Nanobody design against a cupin type-2 domain-containing protein

The target is a cupin type-2 domain-containing protein from Pseudomonadota, possibly a single domain of it: MLVGYIHKPKGTGARMHTHPNEQFNFVLKGTLHGSVDGHDFVAPQGTLIYIPADTPHTISATQEEDVIFLAIKDLSHGIIGTAVDGTMDGALYDPGFEPGATKA

The starting nanobody, numbered sequentially rather than by an antibody scheme, is: QVQLQESGGGLVQAGGSLRLSCAASGNLSNVLFMGWYRQAPGKEREFVAGIILGRIIVYADSVKGRFTISRDNAKNTVYLQMNSLKPEDTAVYYCAVGSPTRRYSGRLSEYWGQGTQVTVSS

All structures and outcomes here are computed predictions, not laboratory measurements.

1. P100L replaces a CDR3 proline that rests against target Y50. The variant is expected to be a stronger binder than the starting design and becomes the template. Leucine touches the same tyrosine, so the gain may come from freeing the loop backbone of proline's rigid ring.

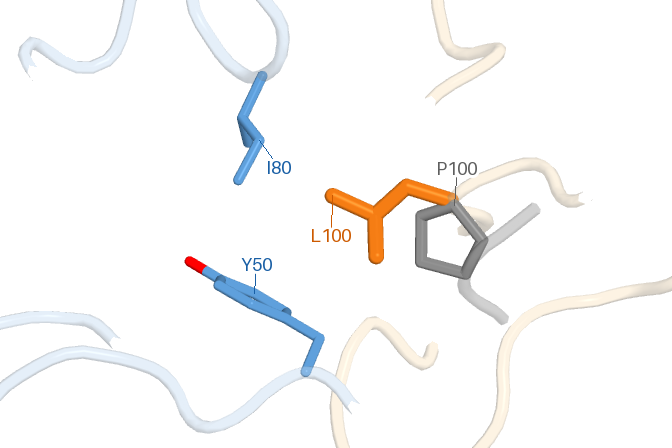
P100L beside target Y50 and I80, with the old side chain in gray, the new one in orange and target residues in blue. Each close-up shows one of several predicted models, with close polar atoms joined by dashes; the text goes by what most predictions agree on, which may be fewer bonds.

2. I52A shortens a CDR2 side chain that lies against target F26, L48 and I72. Predicted binding is far weaker, and the template stays. Alanine reaches only L48, and binder R55 loses target M1. A new salt bridge between binder D61 and target K29 apparently cannot offset the poorly filled hydrophobic patch.

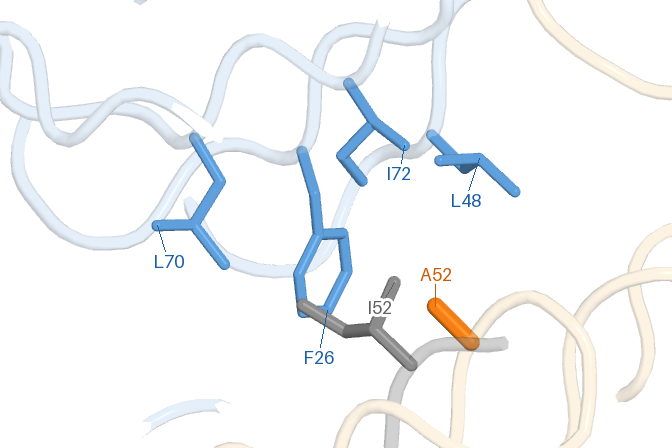
I52A with target F26, L48, L70 and I72.

3. L108F puts an aromatic ring in place of a CDR3 leucine that contacts target L48. The calculation disfavors it, so leucine remains. Phenylalanine adds target F24 and Y50, but neighboring binder R107 lets go of target F41, V42 and T47. The ring probably wins its contacts by disturbing the loop's fit.

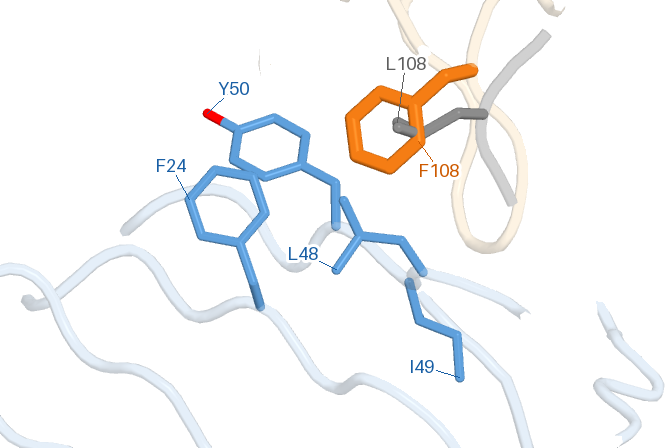
L108F with target F24, L48, I49 and Y50.

4. G54E, G106F and L108Q come together. In the template, G54 has no steady target contact, G106 forms a backbone hydrogen bond with target Y50, and L108 meets target L48. The variant is expected to be a much weaker binder and is dropped. The pose shifts: F106 lies against target F41, Q108 only grazes the surface, E54 finds no steady partner, and R107 again loses its hold. Disruption of CDR3 is a plausible cause, though no single mutation can be blamed.

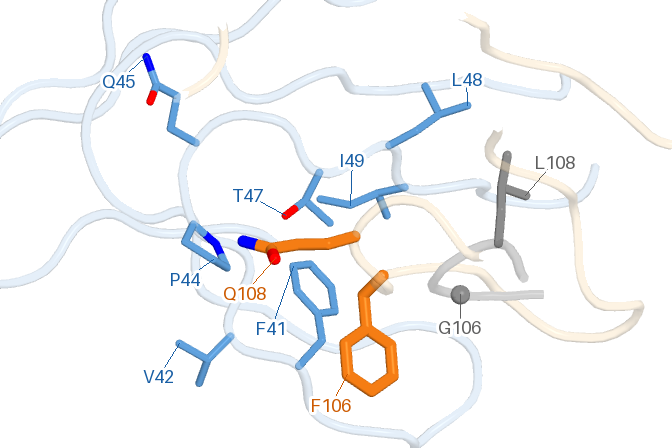
G106F and L108Q near target F41, P44, Q45, T47 and L48, with the old binder laid onto the new pose.

5. L100T swaps the leucine on target Y50 for a smaller, polar residue. Predicted binding is essentially unchanged, and the template keeps leucine. Threonine also sits against Y50, which suggests that this position does not require a large hydrophobic side chain.

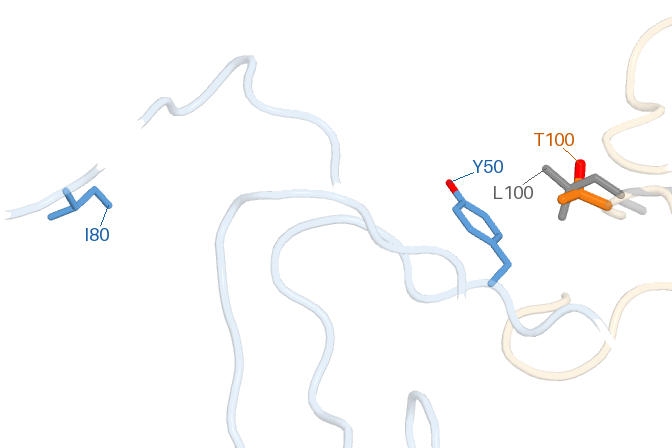
L100T beside target Y50 and I80.

6. I56E introduces a negative charge where a CDR2 isoleucine touches target M1 and I72. It is expected to reduce affinity sharply and is not kept. The variant cannot be placed reliably on the target, so its contacts are unknown. A carboxylate would likely pay heavily for shedding water among these nonpolar neighbors.

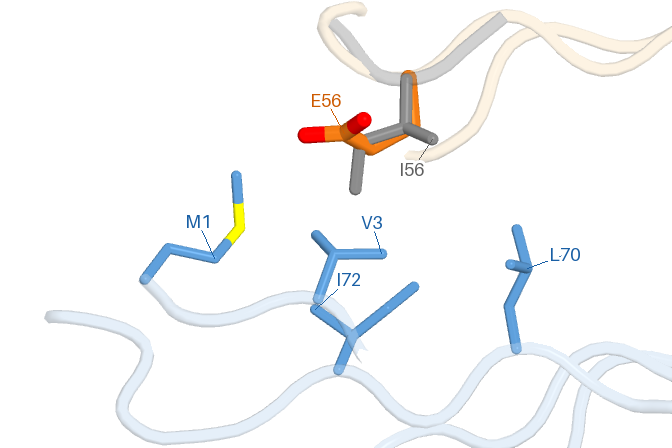
I56E near target M1, V3, L70 and I72, with the variant laid onto the earlier design's pose.

7. V58L, L100R and S105A alter residues that contact, respectively, target F26 and L28, target Y50, and target P52. The set is disfavored by the calculation, and the template stands. R100 forms a salt bridge with target E22 and a hydrogen bond to Y50, and A105 adds target V36. L58 trades L28 for target L70, while binder F47 and R55 lose target Q45 and M1. These losses may outweigh the attractive polar contacts, but the mutations' effects cannot be separated.

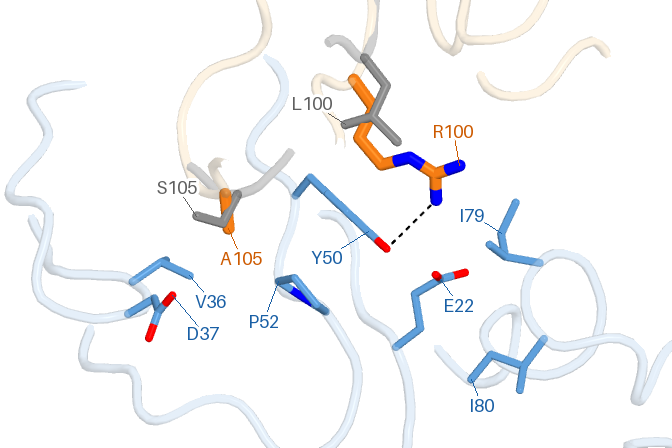
S105A and L100R with target E22, V36, Y50 and P52.

8. L53F enlarges a CDR2 residue that leans on target F24. The calculation finds little difference, and leucine stays. Phenylalanine keeps F24 and also reaches target I72. There seems to be room for a ring here, but little reward for it.

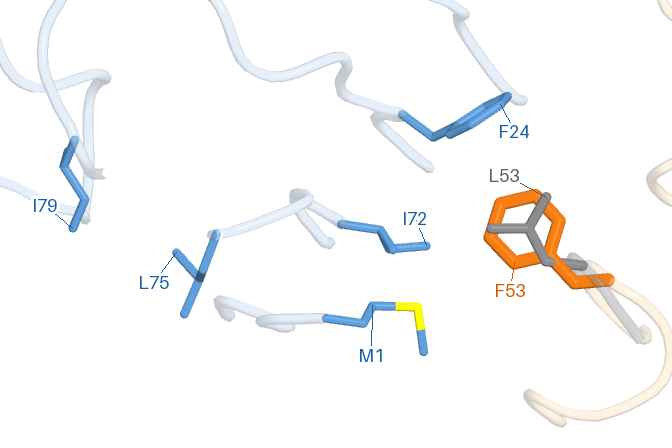
L53F with target M1, F24, I72, L75 and I79.

9. I52F places a ring where isoleucine meets target F26, L48 and I72. Predicted binding is much weaker, so the template is retained. No dependable bound arrangement emerges. Since alanine also fares badly, this site probably selects for size and shape as well as hydrophobicity.

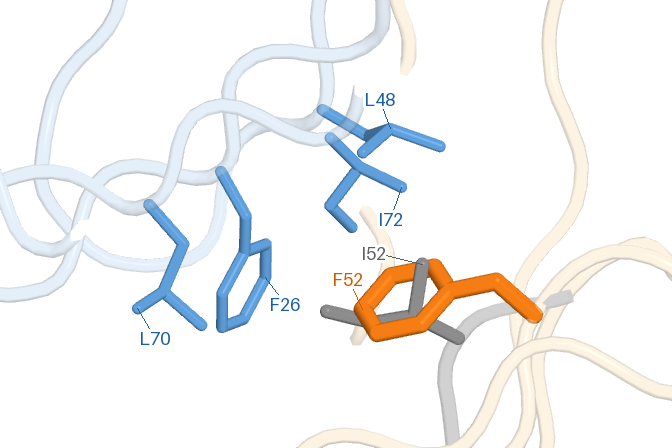
I52F with target F26, L48, L70 and I72.

10. L32W, V58F and S105I enlarge the CDR1 residue on target F24, the CDR2 residue on target F26 and L28, and the CDR3 residue on target P52. The calculation strongly disfavors the combination, and it is set aside. The model cannot settle on how the variant binds. Crowding is a reasonable guess, although any of the mutations could be responsible.

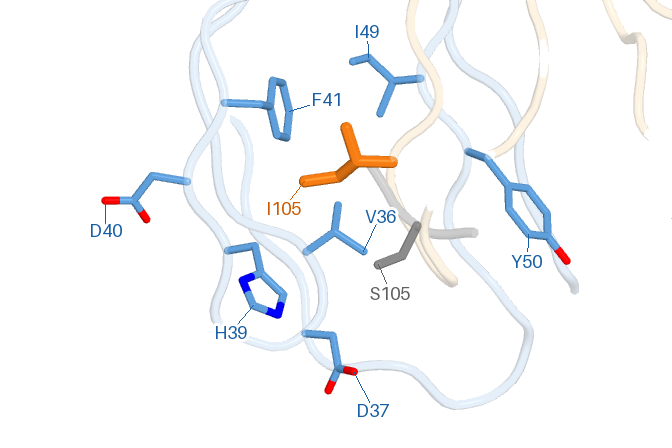
S105I near target V36, D37, H39, F41 and I49, with the variant laid onto the earlier design's pose.

11. F33Y, R55V and G98Q change one residue in each CDR. F33 contacts target F26, R55 touches target M1, and G98 has no steady partner. Together they are expected to enhance affinity, and this variant becomes the template. Y33 preserves the aromatic contact, V55 only brushes M1, and Q98 hydrogen-bonds to the backbone of target G46 and L48. Glutamine's amide suits exposed backbone groups and may help, but it is not tested alone.

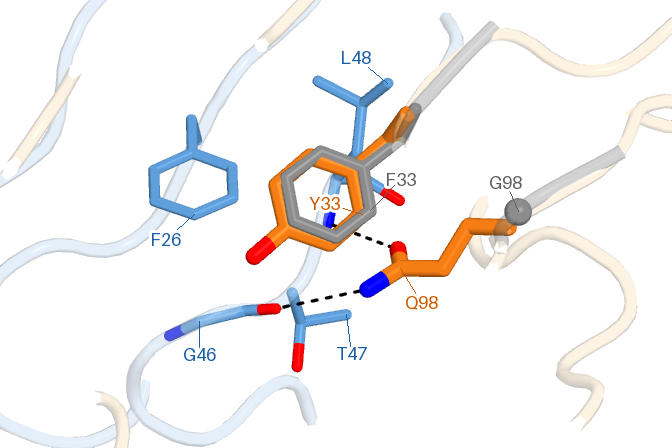
F33Y and G98Q with target F26, G46, T47 and L48.

12. L32V trims the CDR1 leucine that rests on target F24. Predicted binding is about the same, and the template is unchanged. Valine still reaches F24. Binder Y33 gains target L48, and binder R103 and L108 gain target Y50, while I52 loses L48 and Q98 loses its hydrogen bonds. These exchanges seem to balance, so the Q98 bonds appear dispensable.

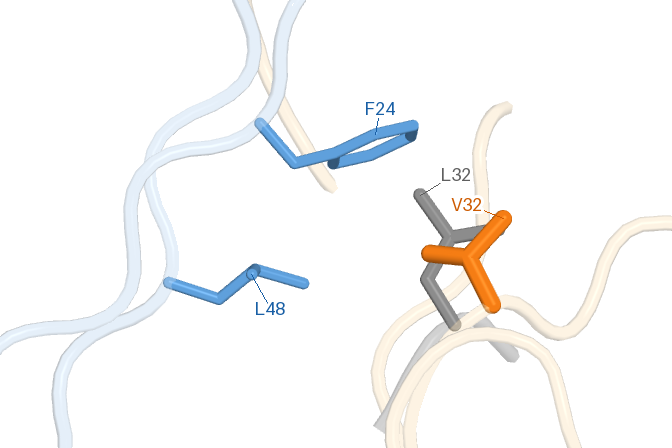
L32V with target F24 and L48.

13. L32V is now combined with Y104R, G106S and R107K. In the template, L32 touches target F24, Y104 skims target Y50 and P52, and G106 bonds to the Y50 backbone. R107 lies against target F41, T47 and I49 and hydrogen-bonds to the backbone of target V42. The variant is favored by the calculation and becomes the template. In a shifted pose, R104 hydrogen-bonds to the backbone of target A53, S106 nestles against target V36 and P52, and K107 has no steady contact. V32 keeps F24, and the changes around Y33, I52, Q98 and L108 recur. Because L32V alone is neutral, the gain probably involves the CDR3 mutations as a group.

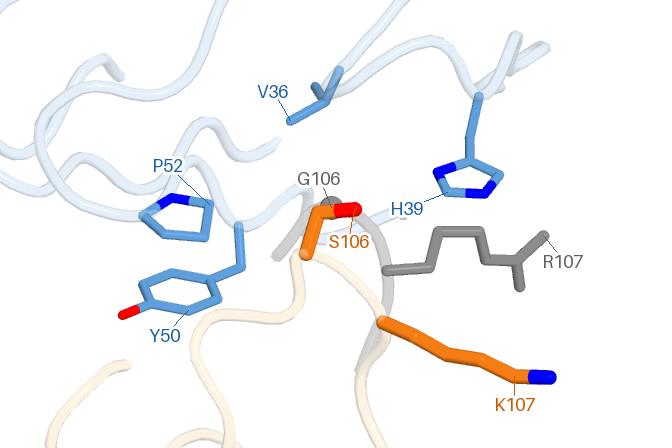
G106S and R107K near target V36, H39, Y50 and P52, with the old binder laid onto the new pose.

14. L53I, V58P and L100D replace the residues on target F24, on target F26 and L28, and on target Y50. The variant is expected to be a far weaker binder and is not adopted. Its placement is too uncertain to reveal contacts. Proline could distort the binder strand at 58, and aspartate may be poorly suited to the face of Y50, but neither idea is tested separately.

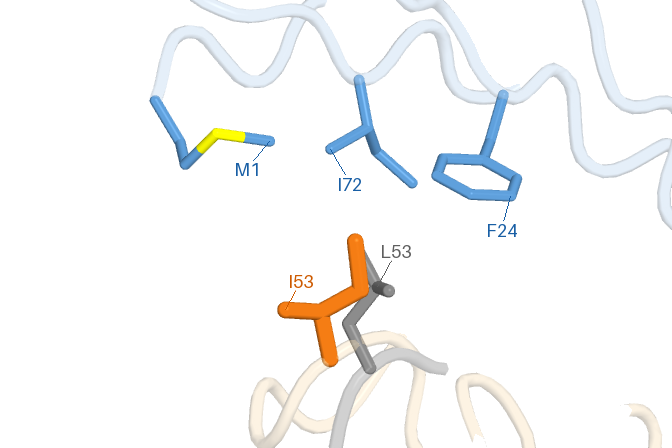
L53I with target M1, F24 and I72.

15. V32I, Y33F, R104G and S106G are made together. V32 touches target F24, Y33 meets target F26 and L48, R104 bonds to target A53, and S106 contacts target V36 and P52. Predicted binding is weaker, and the template holds. I32 gains L48 as F33 loses it. G104 makes a backbone hydrogen bond to target Y50, G106 hardly reaches the surface, and binder F47 loses target Q45. The glycines may loosen CDR3 more than a new salt bridge from binder R103 to target E22 can repay, though the CDR1 mutations could also matter.

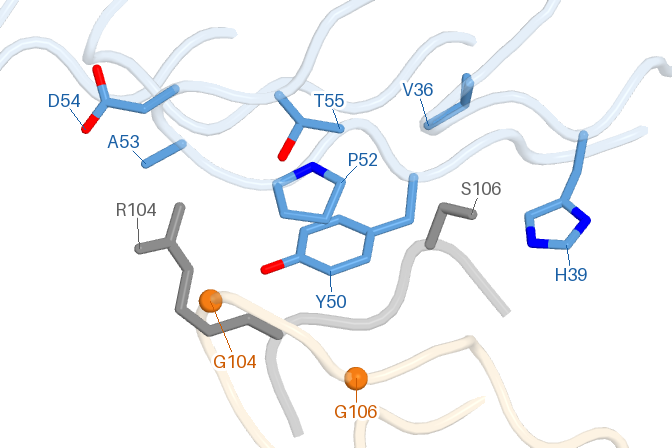
R104G and S106G with target V36, Y50, P52 and A53.

16. V32L, I52F and L108F enlarge the residues on target F24, on target F26 and I72, and on target L48 and Y50. They are expected to reduce affinity greatly, and none is carried forward. L32 and F52 add L48 and F108 adds F24, but the pose shifts, and binder Y33, L53 and I56 lose target L48, F24 and M1, respectively. Each phenylalanine is also disfavored alone on an earlier template, which points to excess bulk.

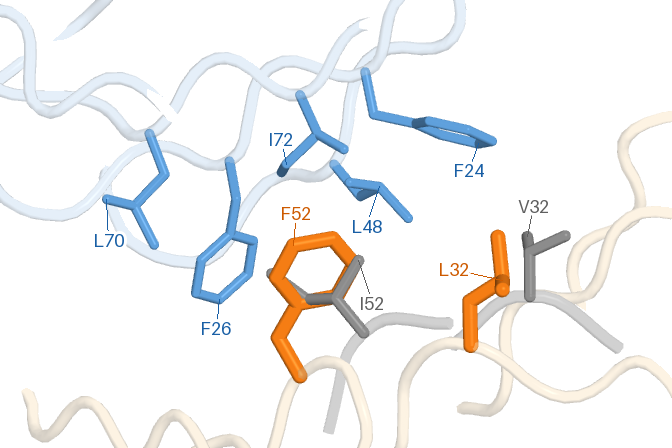
I52F and V32L with target F24, F26, L48, L70 and I72.

The best design overall is variant 13, which carries L32V, F33Y, R55V, G98Q, L100 in place of proline, Y104R, G106S and R107K. Its interface is modelled with confidence, and its predicted binding is far stronger than that of the starting design.

Its sequence is: QVQLQESGGGLVQAGGSLRLSCAASGNLSNVVYMGWYRQAPGKEREFVAGIILGVIIVYADSVKGRFTISRDNAKNTVYLQMNSLKPEDTAVYYCAVQSLTRRRSSKLSEYWGQGTQVTVSS

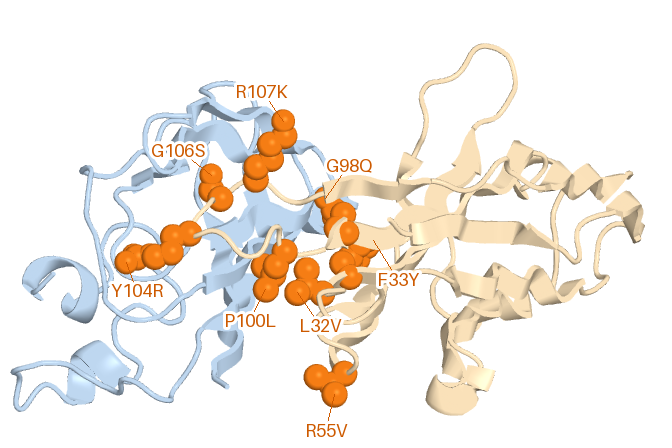
The final complex, with the target in pale blue, the binder in pale orange and side chains that differ from the start as orange spheres.

The predictions favor a binder that covers the target's hydrophobic strands, around F24, F26, L48, Y50 and I72, with closely fitting side chains. Binder position 52 is best served by isoleucine among the residues tried, and 56 favors isoleucine over a negative charge. Leucine suits 108, while tyrosine at 33 and valine at 58 lie against target F26. There is more freedom at 32 (leucine or valine), 53 (leucine or phenylalanine) and 100 (leucine or threonine rather than proline).

Around this core, the favored CDR3 places arginine at 104 by the target A53 backbone and a small serine at 106 against target V36 and P52, although these are supported only in combination. Framework residues Y37, F47 and D61, never varied, contact target G46, F26 and K29, respectively.

The calculations argue against alanine or phenylalanine at 52, glutamate at 56, phenylalanine at 108 and enlarging several interface residues at once. On this target, they favor a good fit over additional contacts bought with bulk.